# Mutating a nanobody against an anti-sigma factor antagonist

The target is an anti-sigma factor antagonist from Actinoplanes aureus.

Target sequence: MPAGIGATAIATVTEDRSDVAVLHLRGELDADTAPQLQATLSQLLERPVPRIVVDLTALKFCDSVGLSALITSRQVILARGGWLRLAGANPFLAALLDTVGLSTYFPTFPSVAAALDA

Starting nanobody, numbered sequentially along the chain: QVQLQESGGGLVQPGGSLRLSCAASGRTSGFDFASWFRQAPGKEREFVAVALVGDDLLFYADSVQGRFTVSRDDAKNTVYLQMNSLKPEDTAVYYCAIIKMRSRGTYSSYWGQGTQVTVSA

All structures and binding effects here come from computation, not from measurement.

## Round 1: F59Y

F59Y brings essentially no predicted change in binding from the starting design, which remains the running best. Binder F59, in CDR2, rests against target Y105. Tyrosine keeps that contact and also reaches target L102. The shared aromatic ring probably does the useful work, with the hydroxyl adding little.

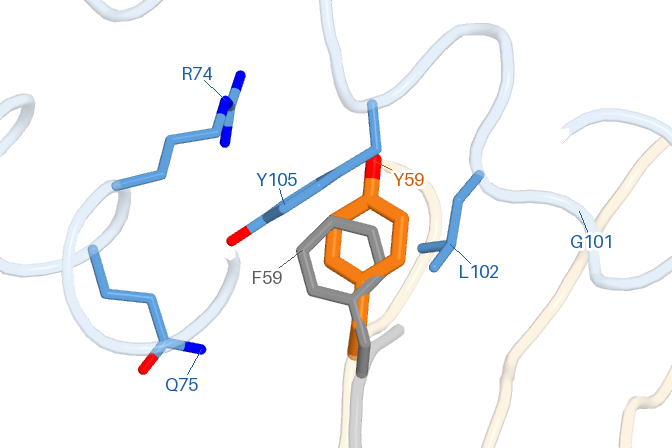
F59Y with target residues including L102 and Y105; in the close-ups, the old side chain is gray, the new one orange and the target's residues blue. Throughout, dashed lines are the polar contacts of just the one model drawn; the text goes by what most predictions agree on, which may be fewer bonds.

## Round 2: S35L/T106M

In the presence of S35L/T106M, predicted binding is diminished, and the pair is dropped. Binder S35, in CDR1, hydrogen-bonds to the backbone of target V100. Leucine touches V100 but has no hydroxyl to make that bond. In CDR3, binder position 106 only grazes target F92 as either threonine or methionine.

Elsewhere, the backbone of binder D32 gains a hydrogen bond to target S64, and binder M101 reaches target D63 and F92. The lost serine bond may outweigh these gains, though neither mutation is tested alone.

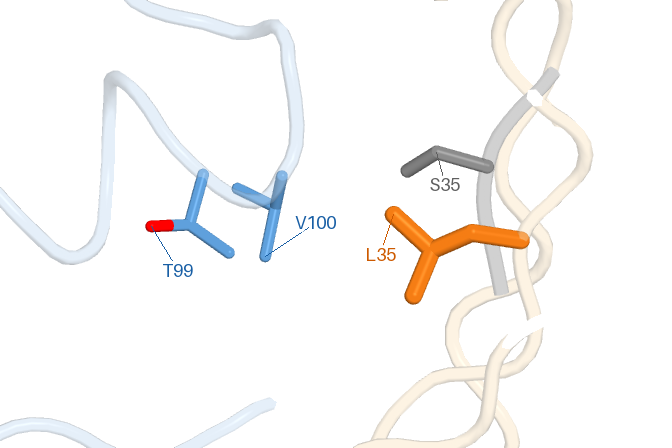
S35L beside target T99 and V100.

## Round 3: L57F/G105T

The predicted binding outlook for L57F/G105T is positive, and this variant becomes the running best. In CDR2, binder L57 lies against S68 and T72 on a target helix. Phenylalanine keeps S68 and trades T72 for I71, a more hydrophobic partner that plausibly suits the ring.

In CDR3, binder G105 brushes target F61 and F92, while threonine brushes only F92. Binder M101 also gains contact with F92. Either mutation, or both, could account for the improvement.

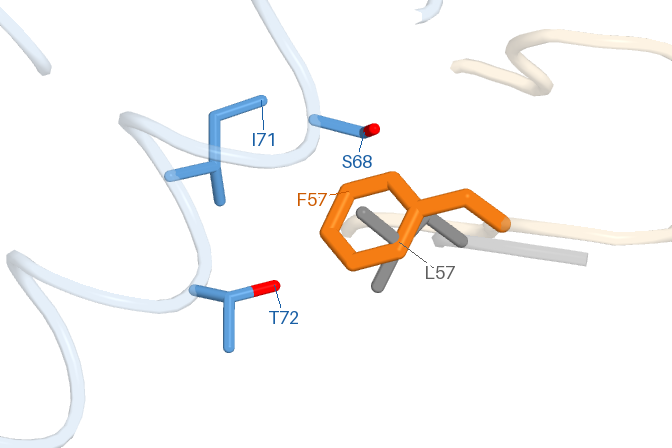
L57F with target S68, I71 and T72.

## Round 4: D32T/F59S

Should the binder carry D32T/F59S, its affinity is expected to fall steeply, so neither mutation is kept. In the running best, binder F59 lies against target I71, L102 and Y105. The small, polar serine retains only Y105. Binder position 32, in CDR1, stays at the fringe of target S64 either way. Uncovering the hydrophobic patch is the likelier cause, although D32T may contribute.

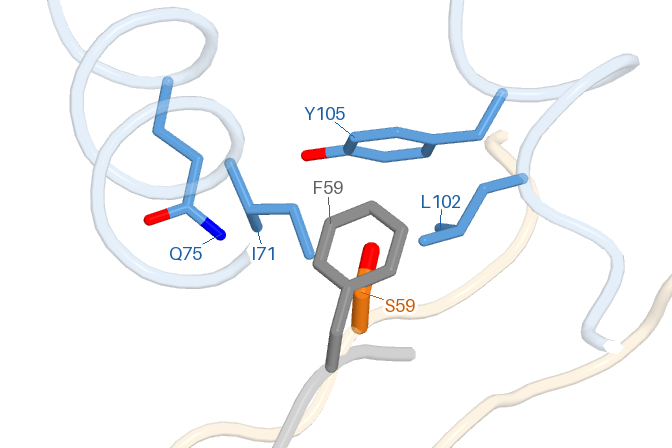
F59S with target I71, Q75, L102 and Y105.

## Round 5: S109R

Introducing S109R decreases the binder's predicted affinity, and the running best stands. Binder S109, in CDR3, hardly reaches target T99, whereas arginine settles against it. The backbone of binder D62 also gains a hydrogen bond to target Y105, while binder Y107 loses its bond to the backbone of target A95. The long, charged side chain may disturb the seating of CDR3, but these mixed changes do not clearly explain the decline.

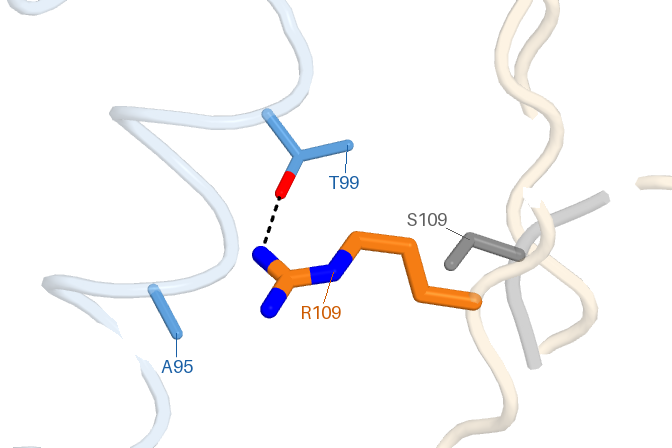
S109R near target A95 and T99.

## Round 6: F33E/S35A

In the F33E/S35A variant, the binder's predicted hold on the target is far weaker, and the pair is discarded. Binder F33, in CDR1, normally covers target S64, L67, L96 and V100, while binder S35 bonds to the V100 backbone.

The variant cannot be placed reliably on the target, so its contacts are unknown. Chemistry suggests two costs: glutamate brings a charge to a largely nonpolar surface, and alanine removes the hydrogen-bonding hydroxyl.

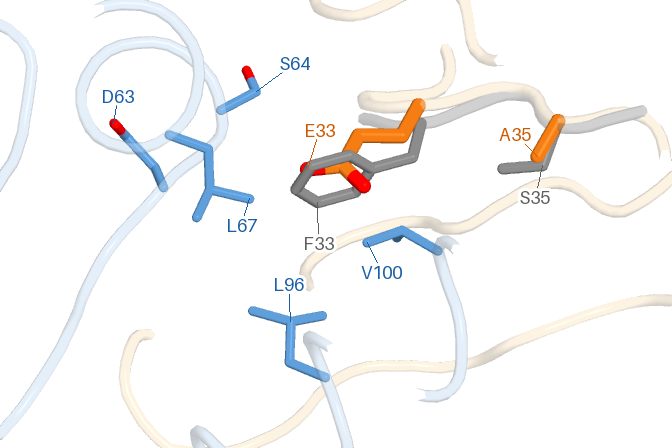
F33E/S35A with target D63, S64, L67, L96 and V100.

## Round 7: Y107L

For Y107L, computed binding is about level with the running best, which keeps its tyrosine. Binder Y107, in CDR3, lies along target F92, L96 and T99 and hydrogen-bonds to T99 and the A95 backbone. Leucine retains only the contacts with F92 and L96. The hydrogen bonds may offer little net benefit, as often happens when water can satisfy the same groups.

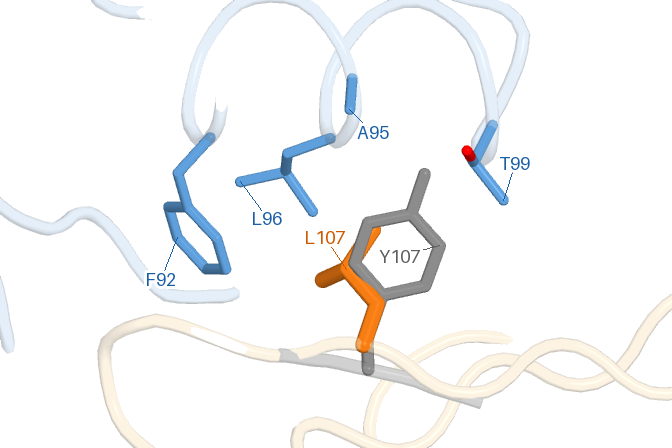
Y107L with target F92, A95, L96 and T99.

## Round 8: L52Y/Y107W

With L52Y/Y107W present, modelled binding is greatly diminished, and neither mutation carries forward. Binder L52, in CDR2, fits against target S64, L67 and S68. Tyrosine touches and hydrogen-bonds to S64 but loses L67 and S68. At binder position 107, tryptophan covers target F92, A95, L96 and T99 without the former hydrogen bonds.

Round 7 suggests those bonds are dispensable, so a poor fit at position 52 is plausible. The bulk of tryptophan could also be responsible.

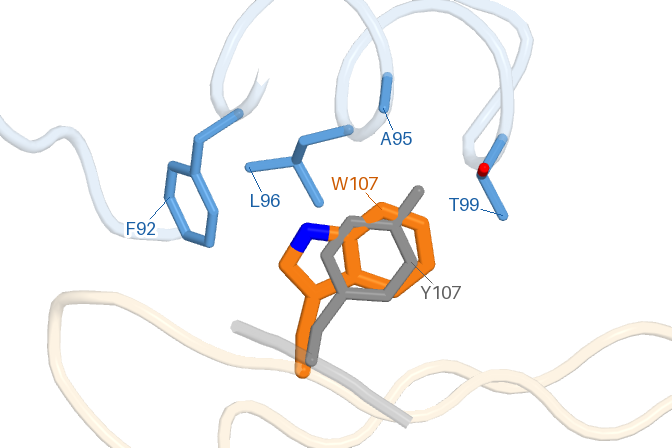
Y107W beside target F92, A95, L96 and T99.

## Round 9: Y107Q

The predicted outlook for Y107Q is neutral, so the running best is unchanged. Like leucine, glutamine at this binder position keeps target F92 and L96 but gives up T99 and the tyrosine's hydrogen bonds. Binder D55 also comes to rest against target S68. Since both a nonpolar and a polar replacement are tolerated, position 107 seems not to need a ring.

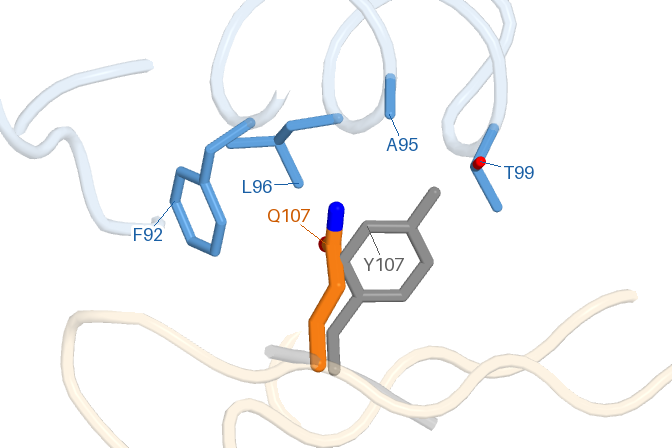
Y107Q with target F92, A95, L96 and T99.

## Round 10: F33G/F57W

If the binder carries F33G/F57W, its affinity is predicted to drop sharply, and the pair is set aside. Glycine has no side chain to replace binder F33 against target S64, L67, L96 and V100, and it makes no lasting contact. At binder position 57, tryptophan keeps target S68 but shifts from I71 to T72.

Binder Y107 also loses its packing against target T99, while the backbone of binder Y60 gains a hydrogen bond to target Y105. The gap left by F33 is the most evident suspect, but the effect of F57W cannot be separated from it.

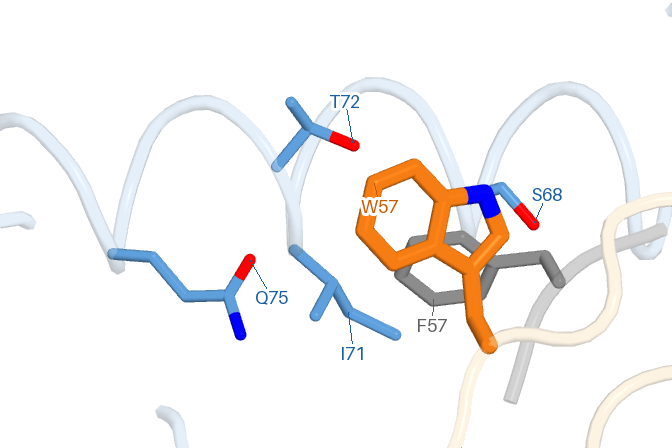
F57W with target S68, I71, T72 and Q75.

## Round 11: F33L/F59Y

Introducing F33L/F59Y greatly decreases computed affinity, so the binder keeps both phenylalanines. Leucine at binder position 33 still meets target S64 and V100 but no longer L67 or L96. Tyrosine at position 59 keeps target Y105 while losing I71 and L102, and binder L52 loses target S64.

F59Y alone is neutral in round 1, which suggests that leucine is too small to replace F33. That comparison predates L57F/G105T, however, and tyrosine may fit less well in the newer design.

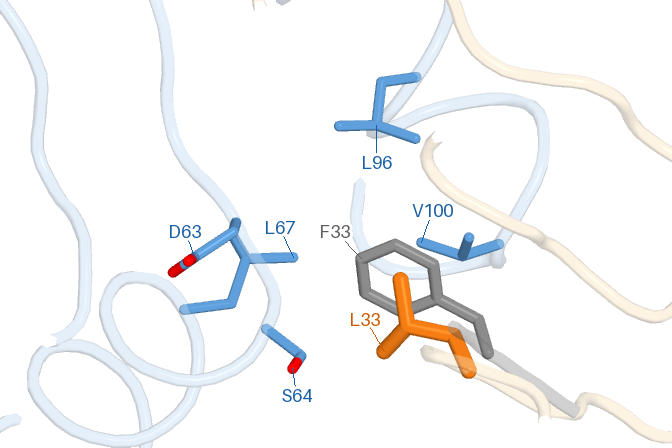
F33L with target D63, S64, L67, L96 and V100.

## Round 12: F59K/S109N

In the F59K/S109N variant, the modelled hold on the target is much weaker, and the running best stays. Lysine at binder position 59 retains target Y105 but loses I71 and L102, just as serine does in round 4. Asparagine at binder position 109 makes fuller contact with target T99 than the original serine.

A charged side chain is probably a poor match for the patch under F59. Still, enlarging position 109 is unfavorable in round 5, so both mutations may contribute.

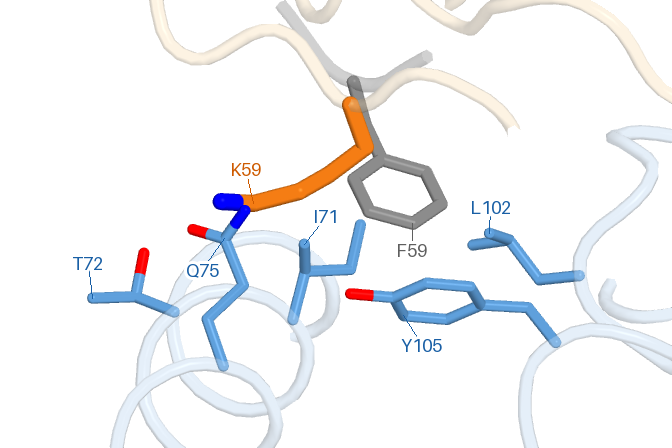
F59K with target I71, T72, Q75, L102 and Y105.

## Round 13: G54A

G54A registers as a predicted improvement in binding and joins the running best. Binder G54, in CDR2, has no consistent contact with the target, and alanine only skims target S64 and V65. Such light contact hardly explains the gain. Alanine allows fewer backbone conformations than glycine, so it may help hold the loop in its bound shape.

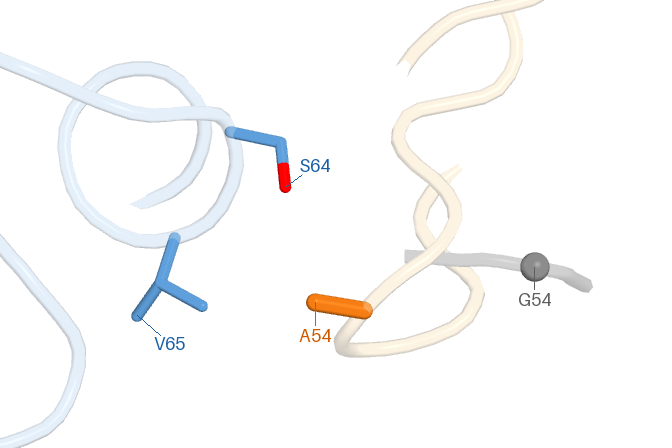
G54A near target S64 and V65, with the old binder superimposed on the new pose.

## Round 14: L52I/M101I

In the presence of L52I/M101I, predicted binding is enhanced, and both mutations enter the running best. Isoleucine at binder position 52 keeps target S64 and S68 but releases L67. In CDR3, binder M101 touches target F61, F92 and L96, whereas isoleucine touches F61 and D63. Binder F33 picks up target L96, a contact also seen in earlier designs.

The mutated side chains do not broaden their reach, so the gain may lie in fit. Isoleucine branches close to the backbone and may lose less freedom on binding. Neither mutation can be credited alone.

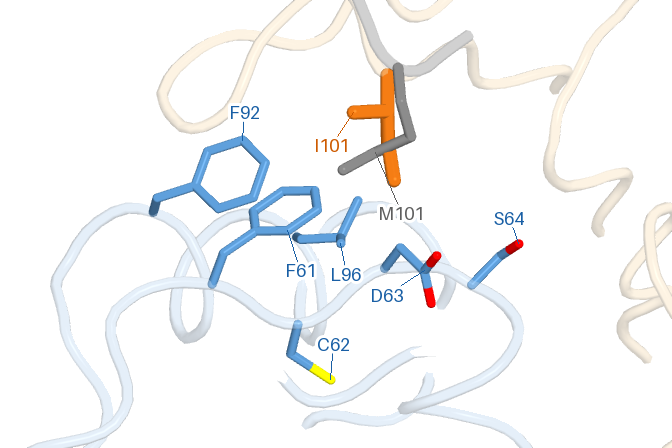
M101I with target residues including F61, D63, F92 and L96.

## Round 15: S103N

For S103N, the computed binding outlook is neutral, and serine is retained. Binder position 103, in CDR3, makes only glancing contact with target F61 and F92 before and after. Exchanging small polar residues at the rim apparently matters little.

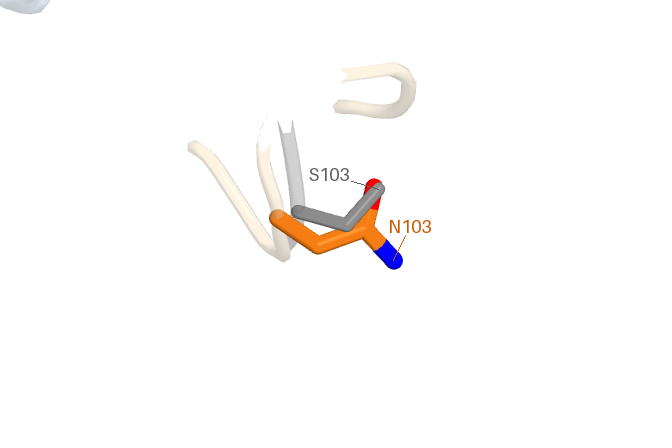
S103N, with no target residue near enough to be drawn.

## Round 16: T106S/Y107F

Should the binder carry T106S/Y107F, its affinity is expected to hold about steady, and the pair is not adopted. Binder position 106 still just grazes target F92. Phenylalanine at binder position 107 preserves the tyrosine's packing against target F92, A95, L96 and T99 but cannot make its hydrogen bonds. This again suggests that the hydroxyl adds little.

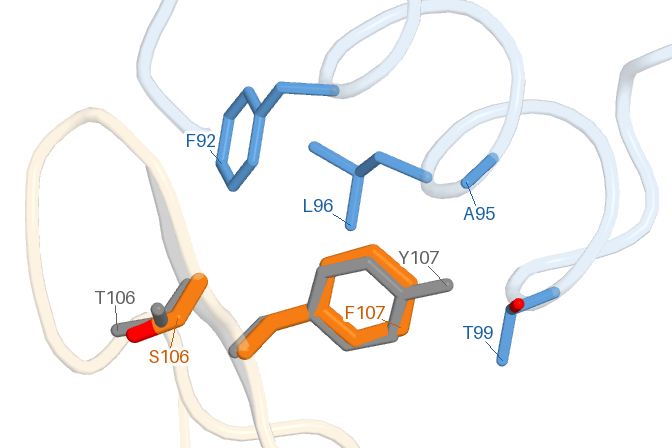
T106S/Y107F with target F92, A95, L96 and T99.

## Round 17: Y107F/S109A

Introducing Y107F/S109A leaves predicted affinity essentially unchanged, and the running best stands. Binder F107 again keeps the ring contacts without the hydrogen bonds. Alanine at binder position 109 touches target T99 as lightly as serine does, and binder framework residue F47 gains contact with target L102. Set beside S109R, this suggests that staying small at position 109 matters more than having a hydroxyl.

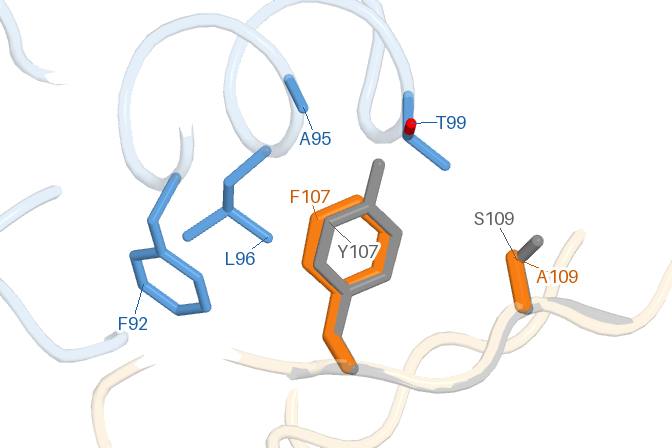
Y107F/S109A with target F92, A95, L96 and T99.

## The final design: L52I/G54A/L57F/M101I/G105T

The overall best design combines the mutations of rounds 3, 13 and 14. It is predicted to bind far better than the starting nanobody, and its interface is modelled with confidence.

Final sequence: QVQLQESGGGLVQPGGSLRLSCAASGRTSGFDFASWFRQAPGKEREFVAVAIVADDFLFYADSVQGRFTVSRDDAKNTVYLQMNSLKPEDTAVYYCAIIKIRSRTTYSSYWGQGTQVTVSA

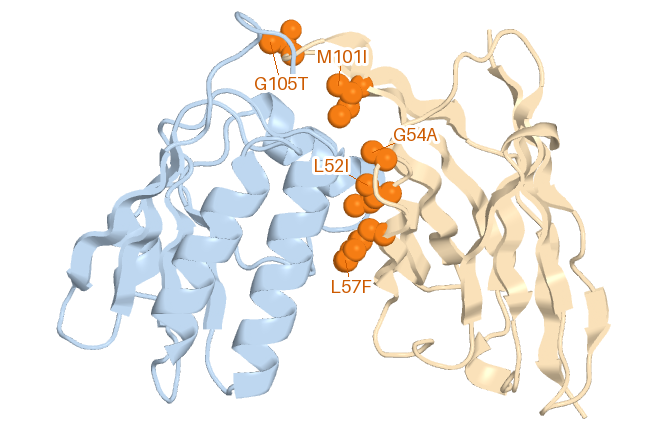
The whole final complex, with the target pale blue, the binder pale orange and the side chains that differ from the start as orange spheres.

## What this target wants from a binder

The predictions favor phenylalanines over the target's hydrophobic patches. Binder F33 covers target L67, L96 and V100, binder F57 meets S68 and I71, and binder F59 spans I71, Q75, L102 and Y105. They also favor alanine at binder position 54 and, as a pair, isoleucines at 52 and 101.

Polar contacts accompany this packing. Binder S35 bonds to the target V100 backbone, binder D55 bonds to target S68, and binder R104 forms a salt bridge with target E28. Binder F37 and F47 rest on target G101, and binder I99 on target T99 and V100. None of these is tested alone. Binder position 107 is permissive, with tyrosine, phenylalanine, leucine and glutamine all reaching target F92 and L96 and faring alike.

The predictions disfavor arginine at binder position 109. On the evidence of paired mutations, they also argue against smaller or charged residues at 33 and 59, loss of the serine at 35, and combining bulkier rings at 52 and 107.